The target is a rhodanese-like domain-containing protein from Bacteroidota.

Target sequence: MFGRLKNLFKKMYQDLNAEAFARAIKDNSKAVVIDVRSPGEFMEGHIKGAKNINIMSPTFAQEVAKLDPSKEYYVYCRSGNRSRAACGLMARHGLQPLYNLDMGLIGWKGGLVTRA

Starting binder: DNKYDDAFDSIIEILAERALMYKYENGVDSEKKIEKIIKKIVKDWAKAAEEFFGVKITKKEQKEIVKAVRKHFDEMEKALQ

All structures and binding outcomes described here were computed, and none was measured.

## Step 1

N2H/F8H/I57V/I65V was predicted to bind far worse than the starting design, the initial baseline. No reliable pose emerged. Binder F8 had nestled among target F2, L5, K6 and F9, and binder I65 against target F2. A polar histidine and a shorter valine plausibly weakened this hydrophobic cluster, though the edits were not tested separately.

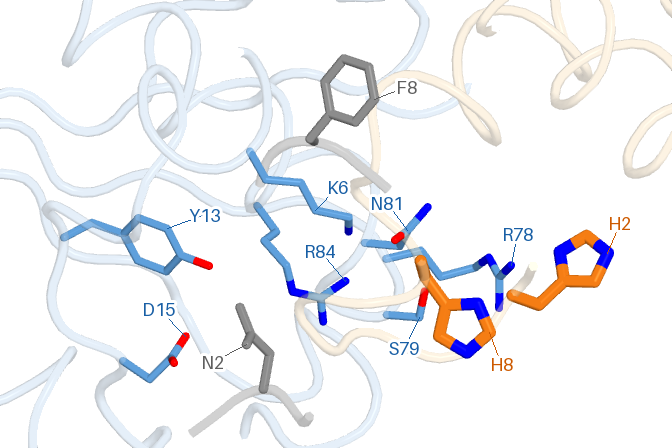
F8H and N2H overlaid on the baseline pose near target K6, Y13 and D15, with old side chains gray, new ones orange and target residues blue. Here and below, any dashes link polar atoms that lie close in one sampled model; the text counts only contacts that most of the models share.

## Step 2

D5M/F8M/A68V underperformed badly in silico. Binder D5 had made a backbone hydrogen bond with target K11, and binder A68 had touched target F2. The complex could not be modelled with confidence. Methionine kept position 8 hydrophobic, but may have been a poor substitute for a flat, nonpolar ring.

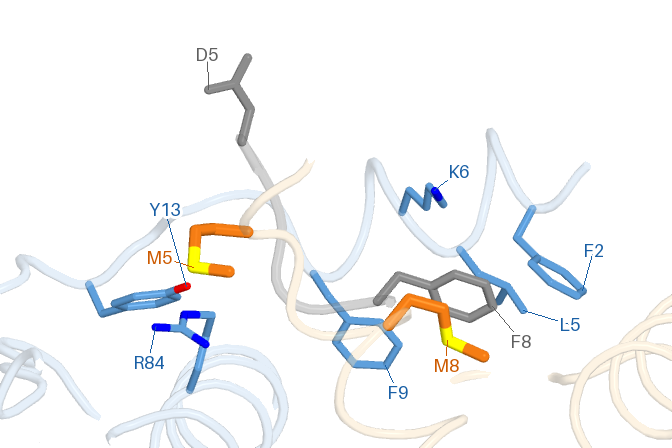
F8M and D5M with target F2, L5, K6 and F9.

## Step 3

D6E/F53W was predicted to bind much worse, leaving the pose uncertain. Binder D6 had formed a salt bridge with target K6, while binder F53 lay against target A61, L89, R92 and H93. Both edits preserved chemistry but added size, which suggests limited room at one or both sites.

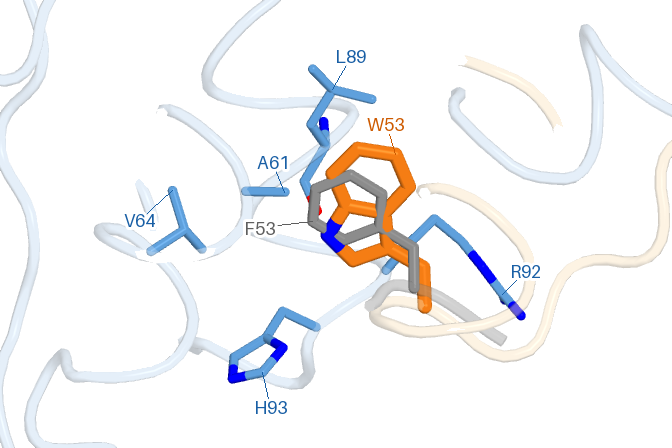
F53W with target A61, L89, R92 and H93.

## Step 4

K3R/I14T/E17M outperformed the baseline in silico and replaced it. Binder position 3 made no persistent contact either way. Threonine at 14 kept isoleucine's contacts with target M56 and R82 but lost I55. Methionine at 17 met target M56, as glutamate had, and the gain may have come from removing a charge beside that nonpolar side chain.

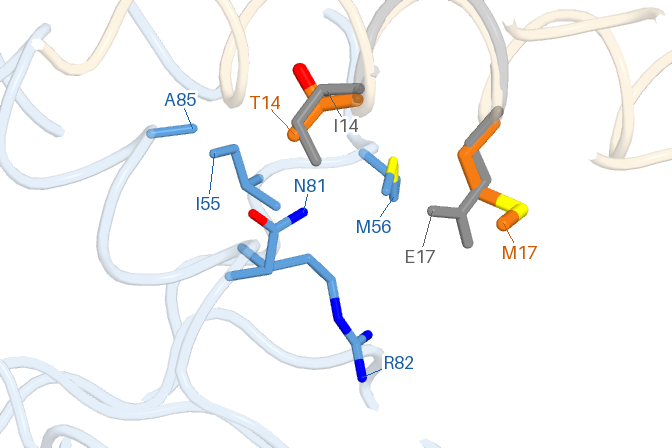
I14T and E17M with target I55, M56 and R82.

## Step 5

T14Y/G54D/I57D was predicted to bind far worse, with no dependable pose. Binder T14 had sat against target M56 and R82, where tyrosine may have been too large. The loop residues G54 and I57 had only grazed the target, but losing a flexible glycine and a hydrophobic side chain could have disturbed the binder's own fold.

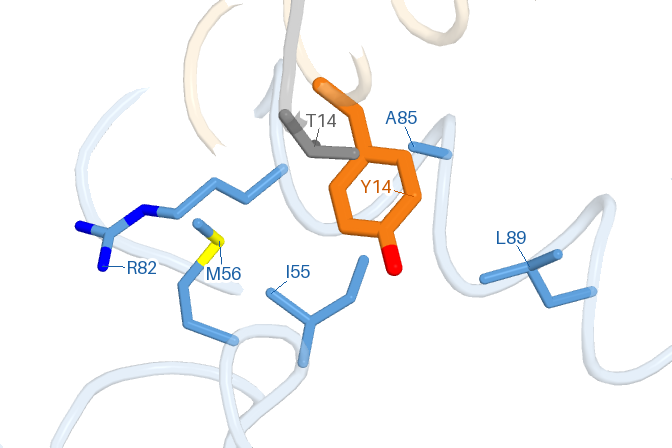
T14Y with target I55, M56 and R82.

## Step 6

A7P/S10A underperformed in silico. Binder A7 had shared a backbone hydrogen bond with target F9. Proline, which has no amide hydrogen, lost that bond and instead rested against target F9, K10 and K11. Alanine at 10 stayed against target R84 and A85 but gave up serine's hydrogen bond to N81. Binder D5 also lost its backbone bond to target K11.

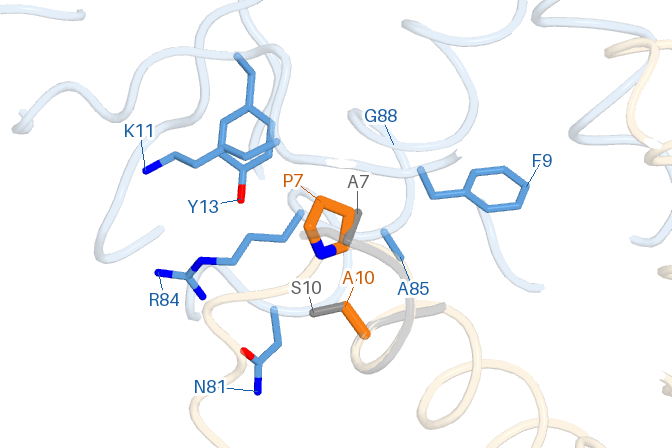
A7P and S10A with target F9, K11, N81, R84 and A85.

## Step 7

For D5Q/D9Y/F52H/E64F, predicted binding fell sharply. Binder F52 had leaned on target A61 and Q62, and binder E64 on target F2, while D9 had no regular partner. A more polar ring at 52 may have hurt, but with four edits and no trustworthy pose the cause remained open.

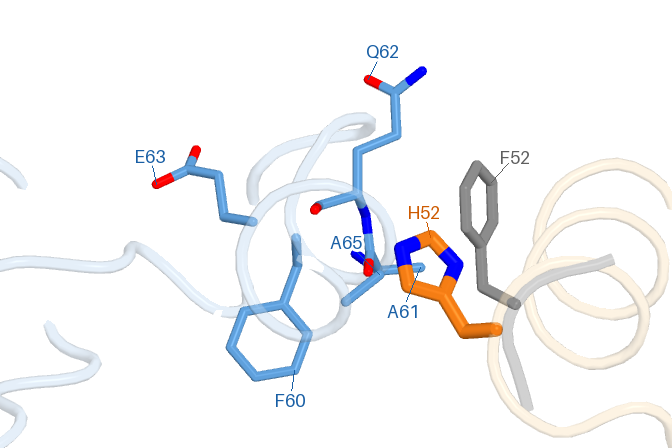
F52H overlaid on the baseline pose near target A61 and Q62.

## Step 8

S10Q/E64R fell far below the baseline in silico and gave no convincing complex. Binder S10 had fitted against target R84 and A85 while hydrogen bonding to N81, and glutamine may not have fitted there. The other edit reversed a charge beside target F2, on a target helix rich in lysine and arginine.

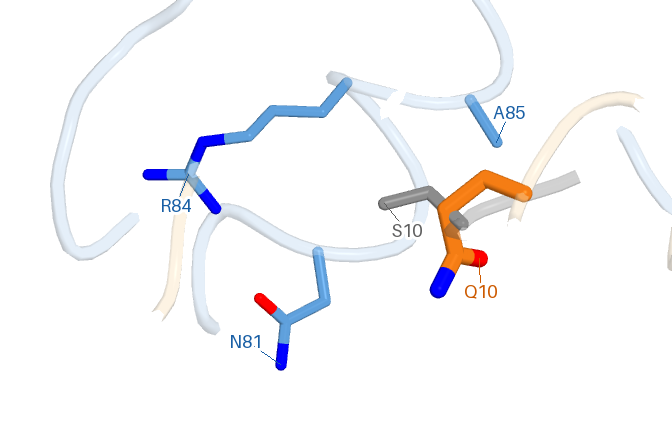
S10Q with target N81, R84 and A85.

## Step 9

Y4F/R18A was predicted to bind better and became the baseline. Binder position 4 still touched target R84, and position 18 still touched target M56. Nearby, binder T14 gained contact with target I55 and binder M17 with target R82, while the backbone of binder F53 bonded to target R92. Removing a long, charged arginine may have let the first helix settle closer.

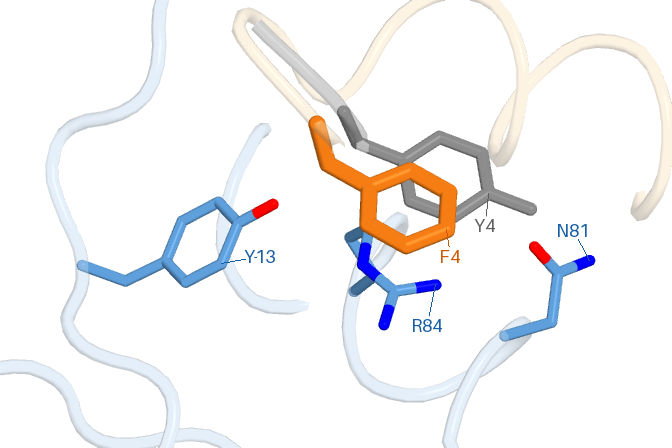
Y4F with target Y13, N81 and R84.

## Step 10

A7P/S10A, applied to the new baseline, was again predicted to bind worse. The hydrogen bonds from binder positions 5, 7 and 10 to target K11, F9 and N81 disappeared as before, and binder F4 left target R84. Proline's added packing apparently did not compensate.

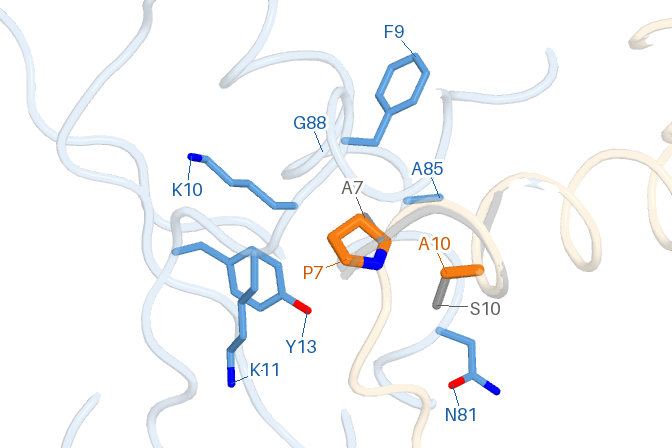
A7P and S10A with target F9, K10, K11 and N81.

## Step 11

D5P/E13I underperformed the baseline in silico. Proline at binder position 5 lost the backbone bond to target K11, and isoleucine at 13 could not keep glutamate's hydrogen bond to target N81. Binder A7 traded its backbone bond with target F9 for packing, and binder W45 lost touch with that residue. Proline may have distorted the neighboring backbone.

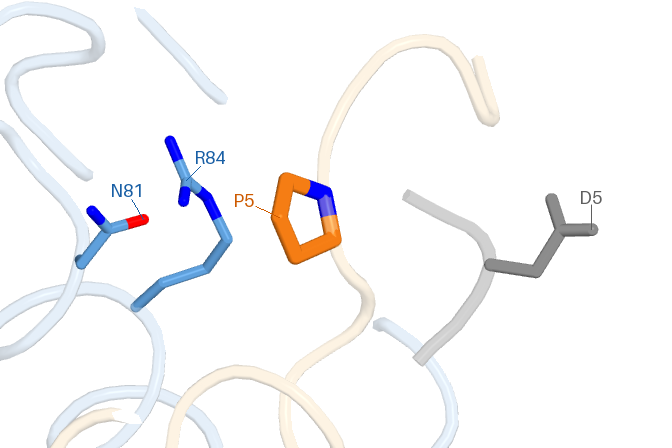
D5P near target N81 and R84, with the old binder overlaid on the new pose.

## Step 12

D6N/S10A/E13Y/E50S was predicted to bind better and was carried forward. Asparagine at binder position 6 exchanged the salt bridge with target K6 for a hydrogen bond to its backbone. Binder A10 stayed against target R84 and A85, while binder Y13 and S50 made no lasting contact.

The binder's N-terminal loop rearranged. Its N2 backbone bonded to target N81, and its R3 formed a salt bridge with target D15, despite approaching the like-charged K11. The hydrogen bonds from binder positions 5, 7, 10 and 13 were all lost, so they were dispensable in this arrangement. S10A was tolerated here, making proline the likelier problem in steps 6 and 10.

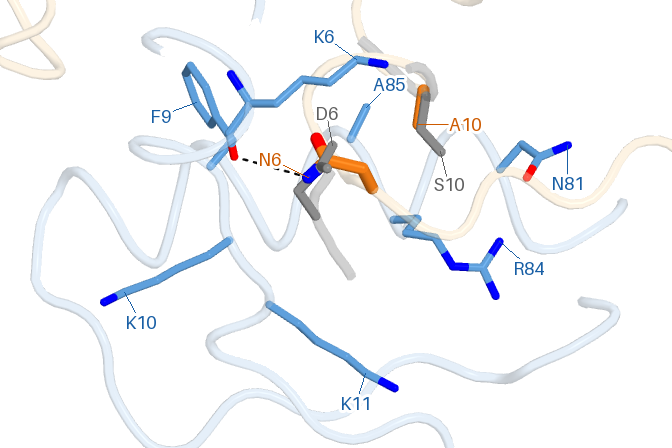
D6N and S10A with target K6, N81, R84 and A85.

## Step 13

A10L/A18I underperformed by a wide margin in silico, without a credible pose. Binder A10 had faced target R84 and A85, and leucine, like glutamine earlier, was probably too bulky. Position 18, against target M56, had once accommodated arginine, so any cost of isoleucine there more likely came from its branching than its size.

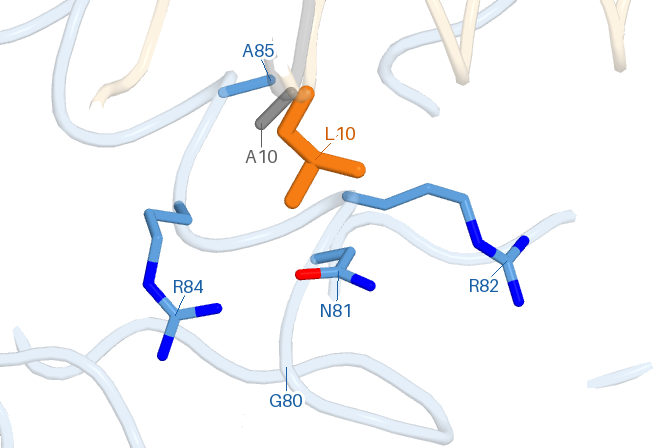
A10L overlaid on the baseline pose near target N81, R84 and A85.

## Step 14

M17F/F53L/V55Q/K60D was predicted to bind far worse, and its placement was unresolved. Every edit altered a contact: binder M17 with target M56 and R82, F53 with target A61, L89 and H93, V55 with target F9 and R92, and K60 with target M1. Losing the ring at 53 or making 55 polar could each have weakened hydrophobic packing.

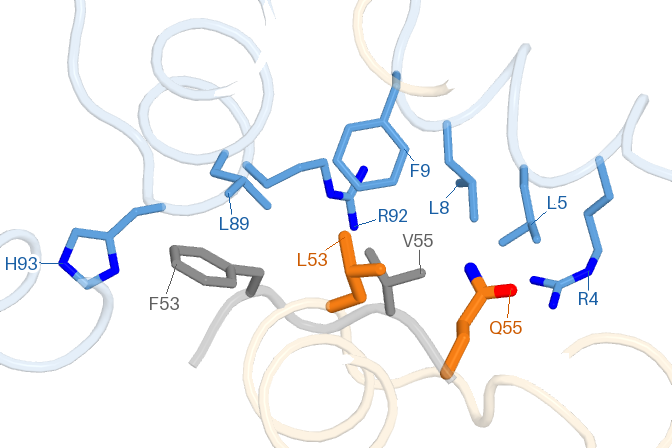
F53L and V55Q overlaid on the baseline pose near target F9, L89, R92 and H93.

## Step 15

N6F/F52L did much worse in silico and yielded no firm pose. Phenylalanine could not supply the side-chain hydrogen bond from binder N6 to the backbone of target K6. Leucine removed the binder ring lying against target A61 and Q62. Either loss could explain the result.

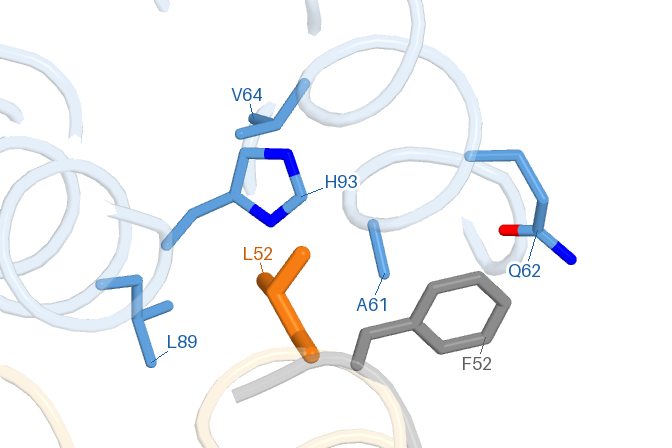
F52L overlaid on the baseline pose near target A61, Q62 and H93.

## Step 16

R3L/A7I was predicted to bind far worse. Binder R3 had formed salt bridges with target D15 and D102 and lain against R84, whereas leucine found no stable partner. Isoleucine at 7 reached target F9, K11, Y13 and G88, where alanine had made only glancing contact. However, the hydrogen bonds from binder F4 to target N81 and binder N6 to target K6 vanished. The extra packing apparently could not replace the loop's polar anchors.

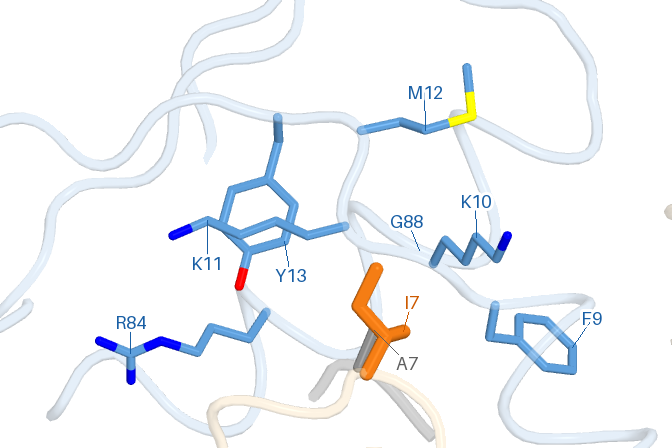
A7I with target F9, K11, Y13 and G88.

## What the predictions favor

The best design came from step 12 and was predicted to bind far better than the start, with a confidently modelled interface. It carried K3R/Y4F/D6N/S10A/E13Y/I14T/E17M/R18A/E50S.

Final binder: DNRFDNAFDAIIYTLAMAALMYKYENGVDSEKKIEKIIKKIVKDWAKAASEFFGVKITKKEQKEIVKAVRKHFDEMEKALQ

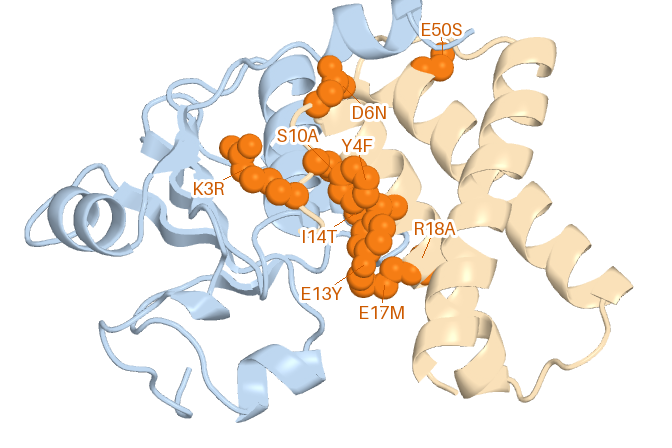
The final complex, with the target pale blue, the binder pale orange and side chains that differ from the start as orange spheres.

Because edits always came in groups, individual preferences remain inferences. The predictions favor a hydrophobic core, with binder F8 against target F2, L5 and F9, and binder I11 against target F9, A85 and L89. Binder F52 and F53 cover the patch around target A61 and H93, supported by V55 and I65 on target F9 and F2. Every variant replacing one of these three phenylalanines fared far worse in silico.

Along the binder's first helix, the predictions favor small residues at 7 and 10, threonine at 14, and uncharged methionine and alanine at 17 and 18 facing target M56. Polar anchors complete the modelled interface: binder R3 with target D15 and D102, binder N6 and D9 with target K6, and binder E61 with target R4. The predictions argue against proline at 5 or 7, bulky residues at 7, 10 or 14, and trading the N-terminal loop's polar anchors for hydrophobic side chains.